Designing a minibinder for a CHC2 zinc finger protein

How can a small helical protein cover a surface where oily rings lie among charged side chains? That is the problem posed by this site, formed largely of strands and loops, on a CHC2 zinc finger domain-containing protein from Negativicutes. All structures and binding changes here come from computation, not laboratory measurement.

Target: MRDPRMEAFVQQVRAGTDILAVVQSYVSLKRKGNRYWGCCPFHSEKTASFSVVPSEGFFYCFGCHAGGDAFKFLSLIEHITPFEAILRQAEQLGIERPARKRDAQVHI

Starting binder, 73 residues: NNEPNGGSDKRLIREGFPMVAKRFKRYRDNGMSMREALRRAEAMLRRSKRLSPRQVRRLVRIFKEMWEELEAQ

The two are predicted to dock like this:
């Protein structure tokens, strides 16, 4: 059963997270029109087949087919769960996690 | 501002992009033209009913543009 306050928290963090800023901390990207391209950090290749689509909040690599939102990216690059990625982003954004006193936990 | 309203756009990201990406890669690896790969991906998305027709058109357009940009490199 989901906690409405935790759902609102996650949604707030999603709304405040800029995938381009997140990815640029790890990957050198070059702008081409409305998209950004670089070499994928998740596999070895010489081709700039890794793309970030900031307007959609999505990344995708045509080489290894990794893809998803900013939290998926963080989970892959930092080897953490998507929820841990949300918590880290919340910290950077100054968004407080709701207090939870019982064993009810948020599963994303 | 990351996105306009709507559960529509969030569903596009969570459900649509991965579905198209995986299928597009498979079709292209099998020698299918870009046009044919996109046509098949679009048909699949429309049959699934998980996305509105507007969302399907948007997703297909984005993938076509990404592929064209990749080919131009």
């Amino acid at each position: 059963m989901r906690d409405p306050r935790m759902e609102a928290f996650v949604q707030q963090v999603r709304a405040g997270t800029d995938i381009l800023a997140v990815v640029q901390s790890y990957v050198s990207l070059k702008r081409k029109g409305n998209r950004y391209w670089g070499c994928c950090p998740f596999h070895s290749e010489k081709t700039a087949s890794f793309s970030v689509v900031p307007s959609e909040g999505f990344f995708y690599c045509f080489g290894c087919h990794a893809g998803g939102d900013a939290f998926k990216f963080l989970s892959l690059i930092e080897h953490i769960t998507p929820f841990e990625a949300i918590l880290r982003q919340a910290e950077q954004l100054g968004i407080e996690r709701p207090a939870r006193k019982r064993d009810a936990q948020v599963h994303i | 501002n990351n996105e306009p309203n709507g559960g529509s756009d969030k569903r596009l990201i969570r459900e649509g992009f991965p579905m198209v990406a995986k299928r597009f890669k498979r079709y292209r690896d099998n020698g299918m033209s870009m046009r044919e790969a996109l046509r098949r991906a679009e048909a699949m998305l429309r049959r699934s009913k998980r996305l509105s027709p507007r969302q399907v058109r948007r997703l297909v357009r984005i993938f076509k543009e990404m592929w064209e940009e990749l080919e131009a490199q």

The binder faces the site with helices 1 and 3. Substitutions are always in the binder, and each mutant is compared with the working design, the best so far.

1. Problem: Imagine the starting binder with N2D. How does its predicted affinity compare? Solution: It is roughly unchanged. Neither asparagine nor aspartate at this loop position touches the target steadily, so the added charge has no evident partner. N2 stays.

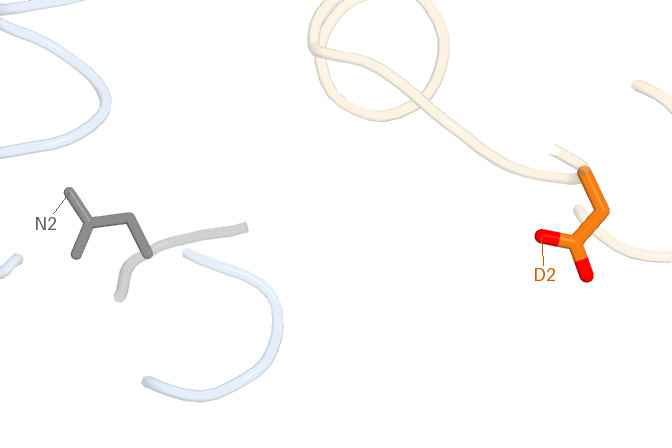
N2D has no target residue near enough to draw; close-ups show old side chains in gray, new ones in orange and target residues in blue. The close-ups each come from a single predicted structure, whose polar contacts are dashed; the discussion ignores those that don't recur across predictions.

2. Problem: Suppose I13K and I62M are present. Is poorer binding predicted? Solution: Yes, far poorer. Originally, I13 in helix 1 grazes target E56, G57 and F58, while I62 in helix 3 rests against target E56. The mutant has no reliable docked structure. Lysine may sit badly beside the F58 ring, but either substitution could be responsible. Both are dropped.

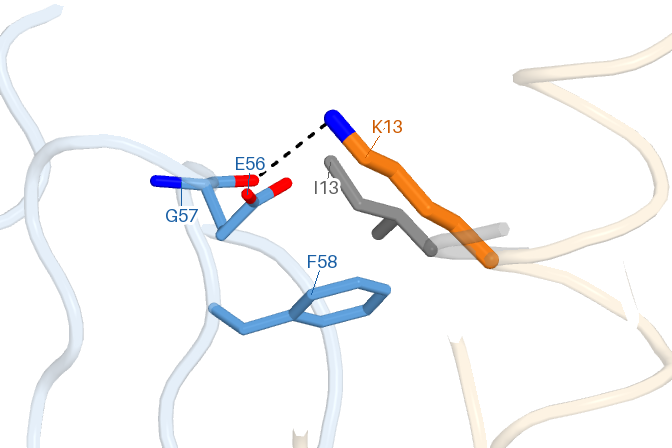
I13K with target E56, G57 and F58.

3. Problem: Is the I13V, L70Y mutant predicted to be better, worse or tied? Solution: Better. V13 settles against target F58, which isoleucine only brushed. In helix 3, Y70 keeps leucine's contacts with target W37, S49 and F62, and its ring plausibly suits those aromatic neighbors. The credit cannot be divided, and both enter the working design.

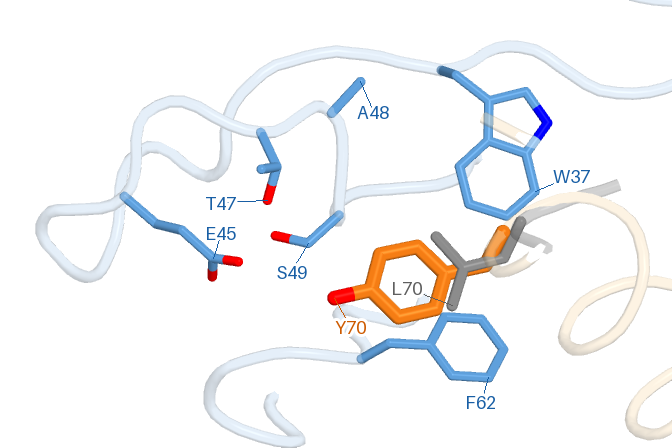
L70Y with target W37, E45, T47, A48, S49 and F62.

4. Problem: Imagine changing only F17L. What happens to predicted affinity? Solution: It falls sharply. F17, in helix 1, lies against target F58 and Y60, whereas the leucine mutant finds no dependable binding position. Leucine is also hydrophobic, so the size and flat face of the ring probably matter. F17 stays.

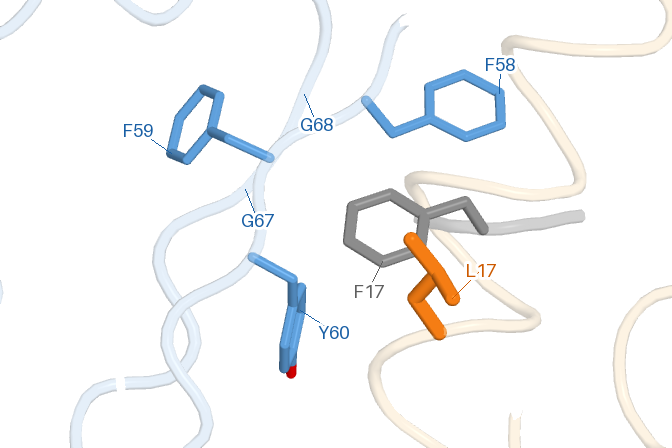
F17L with target F58, F59, Y60, G67 and G68.

5. Problem: Suppose helix 3 carries I62H and E65R. Is binding expected to weaken? Solution: Yes. H62 keeps the contact with target E56, adds a hydrogen bond to it and reaches target V53. However, E65's salt bridge to target R35 is gone, and R65 hardly touches that residue. Reversing the charge may outweigh histidine's gains. Neither is kept.

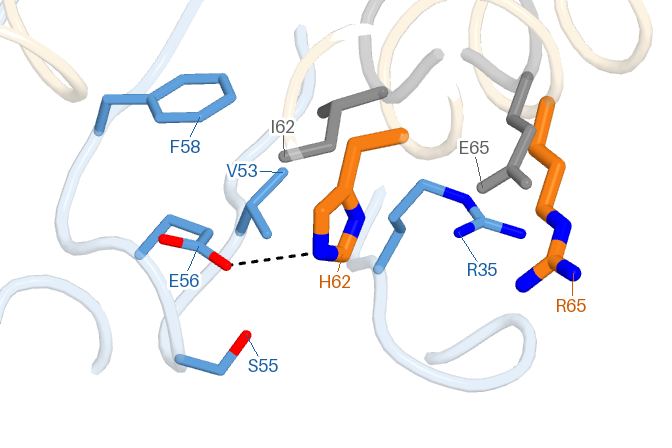
I62H and E65R with target R35, V53, S55, E56 and F58.

6. Problem: Tag the prediction for Y70W as better, worse or a tie. Solution: Much worse. Tyrosine fits against target W37, S49 and F62, but tryptophan leaves the binder without a credible placement. Since both leucine and tyrosine are accommodated, the double ring is probably too bulky. Y70 stays.

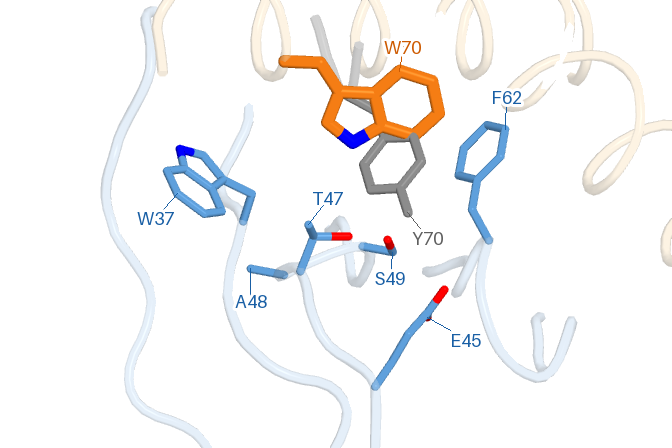
Y70W with target W37, E45, T47, A48, S49 and F62.

7. Problem: Picture R14M and R23K together in helix 1. How does modelled affinity compare? Solution: It is higher. Binder R14 sat near the target's own R14, positive against positive. Methionine removes that pairing and lies against target E56 and F58, while binder Q73 gains contact with target A48. Position 23 has no steady contact either way, so R14M is the likelier cause. Both are carried forward.

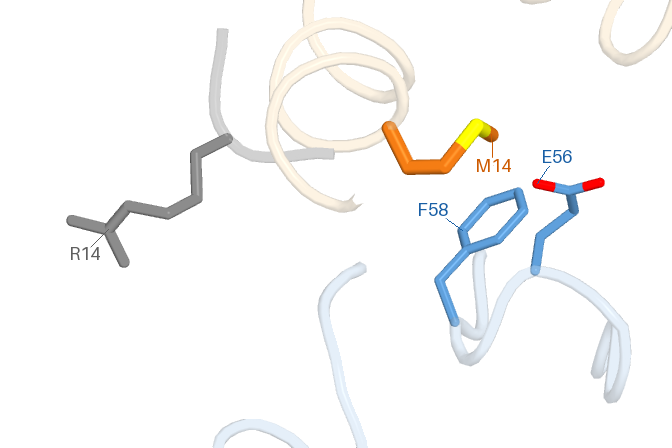
R14M with target E56 and F58, the old binder overlaid on the new pose.

8. Problem: Suppose F17Y accompanies E69S. Is the predicted binding poorer? Solution: Yes, by a wide margin, with no trustworthy complex. F17 now touches target F58, Y60 and F62, and E69, in helix 3, forms a salt bridge with target R35 and a hydrogen bond with target W37. Serine is short and uncharged, and tyrosine adds a hydroxyl among rings, so either could hurt. Both are discarded.

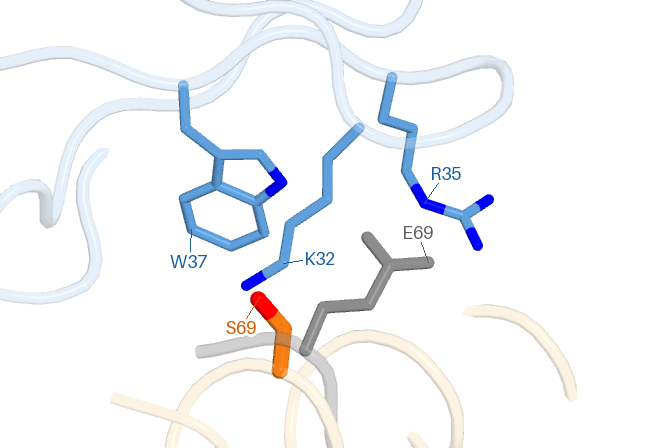
E69S with target K32, R35 and W37, overlaid on the earlier design's pose.

9. Problem: Does R11Q with E69K come out better, worse or tied in the prediction? Solution: Far worse, and its docking is uncertain. Glutamine removes a positive charge from helix 1 near target R14, which seems harmless. Lysine, though, replaces the acidic partner of target R35 with a like charge, making it the stronger suspect. Neither is adopted.

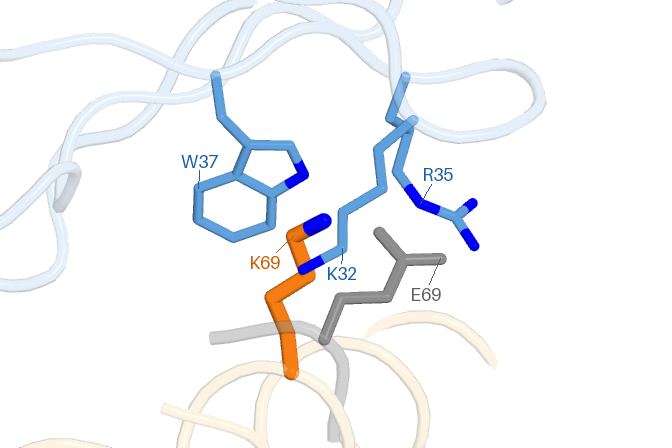
E69K with target K32, R35 and W37, overlaid on the earlier design's pose.

10. Problem: Imagine a mutant with R11W and W67V. Where does its computed affinity stand? Solution: Below the working design's. R11 touched target R14 despite their like charges, whereas W11 has no lasting contact. In helix 3, V67 still meets target F62, but with a much smaller side chain than tryptophan. Lost packing at either position could explain the decline. R11 and W67 stay.

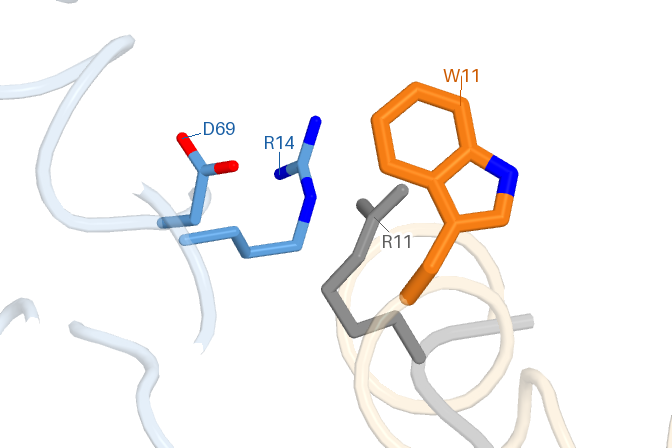
R11W with target R14 and D69.

11. Problem: Suppose F17D and E65A are introduced. Does predicted binding suffer? Solution: Yes, severely, and no convincing pose emerges. Aspartate puts a charge where phenylalanine met target F58, Y60 and F62, and alanine cannot keep the salt bridge to target R35. Both losses may contribute, and both substitutions are dropped.

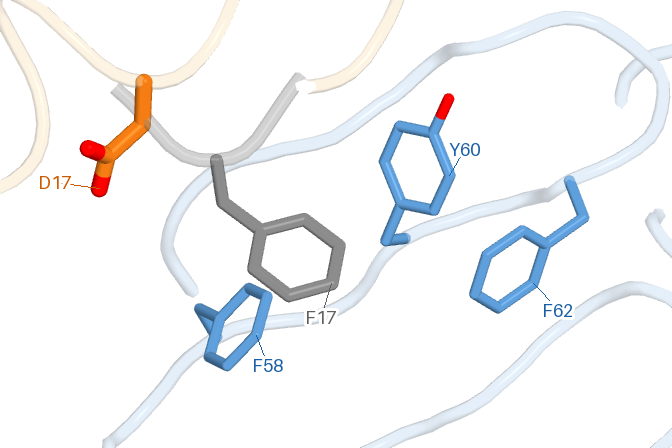
F17D with target F58, Y60 and F62, overlaid on the earlier design's pose.

12. Problem: Classify the prediction for M66V: better, worse or tie? Solution: Worse. M66, in helix 3, touches target R35, V53 and F62. Valine trades V53 for target W37, the binder shifts, and Q73 loses target A48. The short, branched side chain probably lacks methionine's reach. M66 stays.

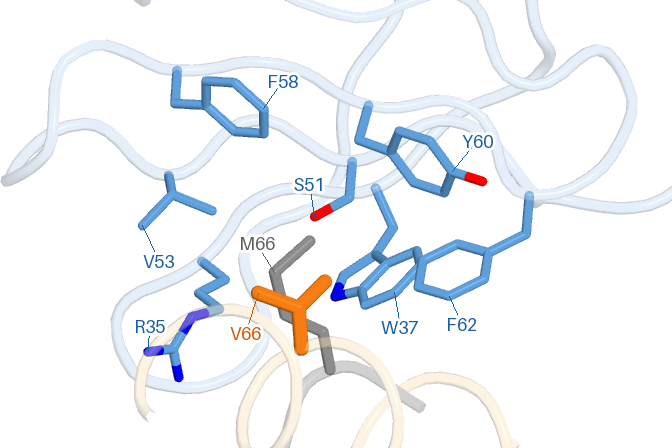
M66V with target R35, W37, S51, V53, F58, Y60 and F62.

13. Problem: Consider F17Y with Q73M. How does expected affinity compare? Solution: It is much lower. The binder shifts, and Y17 keeps target F58 but loses Y60 and F62. At the binder's end, M73 touches target W37, giving up glutamine's hydrogen bond to the backbone of target A48. Both F17Y mutants fare badly, suggesting an unwelcome hydroxyl, though neither isolates it. The working design stands.

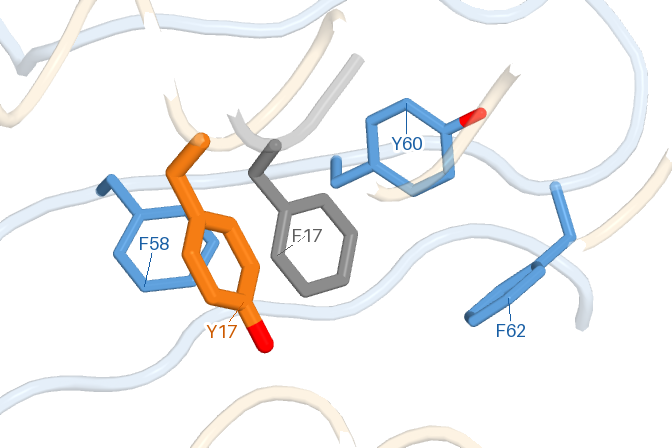
F17Y with target F58, Y60 and F62.

14. Problem: Suppose helix 1 carries P18L. Is this a poorer binder in the prediction? Solution: No, a far better one. Proline touched target Y60, and leucine keeps that contact while reaching target G67. Binder M14 gains target G68 and D69, and binder F63 meets target F62. Leucine probably covers the exposed surface at the glycines, and replacing proline may also steady the helix. P18L joins the working design.

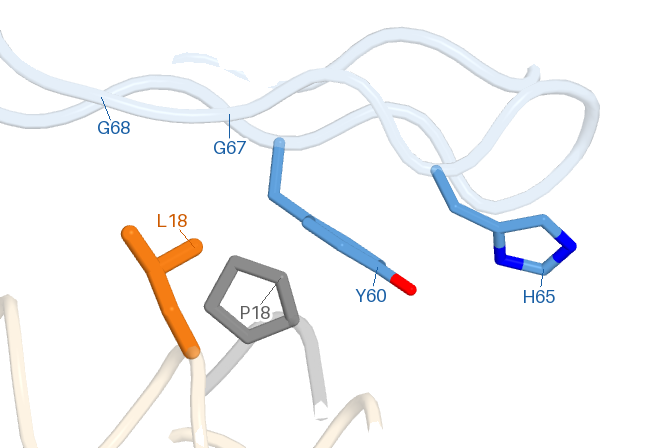
P18L with target Y60, H65, G67 and G68.

15. Problem: Which prediction fits R58Q with E65M in helix 3: better, worse or tie? Solution: Much worse. R58's salt bridge to target E56 becomes a hydrogen bond, and E65's bridge to target R35 becomes simple packing. Binder I62, M66 and W67 also lose contacts. Neutral replacements apparently cannot stand in for this pair of charges. Neither is kept.

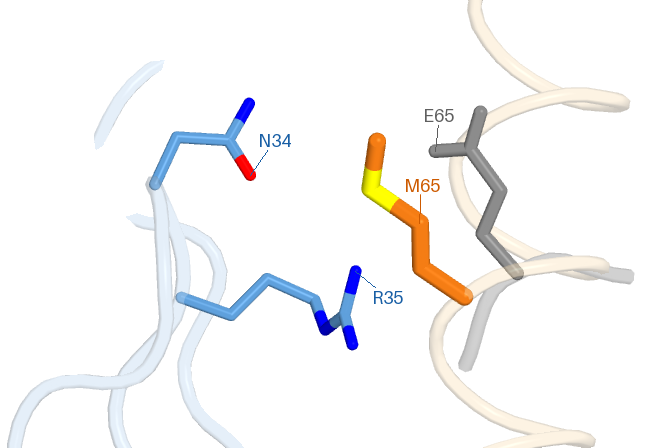
E65M with target N34 and R35.

16. Problem: Imagine D9G and K22A in helix 1. How does predicted affinity respond? Solution: It stays about the same. Neither position holds a steady target contact before or after, which fits the indifference. The working design is unchanged.

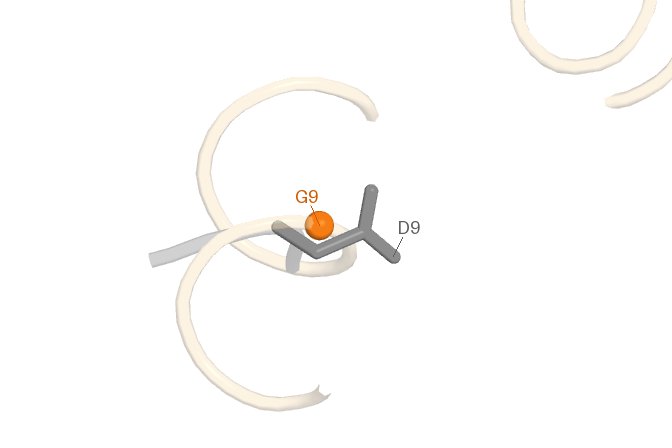
D9G, with no target residue near enough to draw.

The best design overall carries I13V, R14M, P18L, R23K and L70Y. It has a confidently modelled interface and is predicted to bind far better than the start.

Final binder: NNEPNGGSDKRLVMEGFLMVAKKFKRYRDNGMSMREALRRAEAMLRRSKRLSPRQVRRLVRIFKEMWEEYEAQ

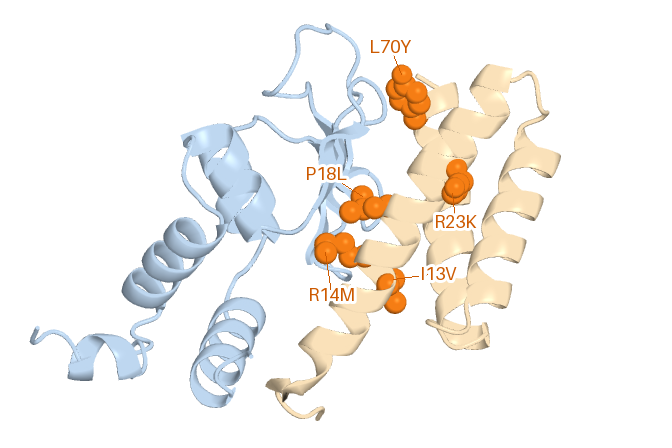
The final complex, with the target pale blue, the binder pale orange and substituted side chains as orange spheres.

What does this target want? The predictions favor hydrophobic cover over its aromatic patch. In binder helix 1, that means phenylalanine at 17 against target F58 and Y60, leucine at 18 reaching target G67, and probably methionine at 14. In helix 3, they favor a long, flexible methionine at 66 and tyrosine at 70 beside target W37 and F62, with W67 retained against F62.

Around this core, they favor complementary charges: binder R58 for target E56, and binder E65 and E69 for target R35, although these were only changed alongside other positions. They argue against replacing F17, shortening M66, enlarging Y70 to tryptophan, and neutralizing or reversing the salt bridges. Substitutions at binder positions 2, 9 and 22, which lack steady target contacts, make little predicted difference.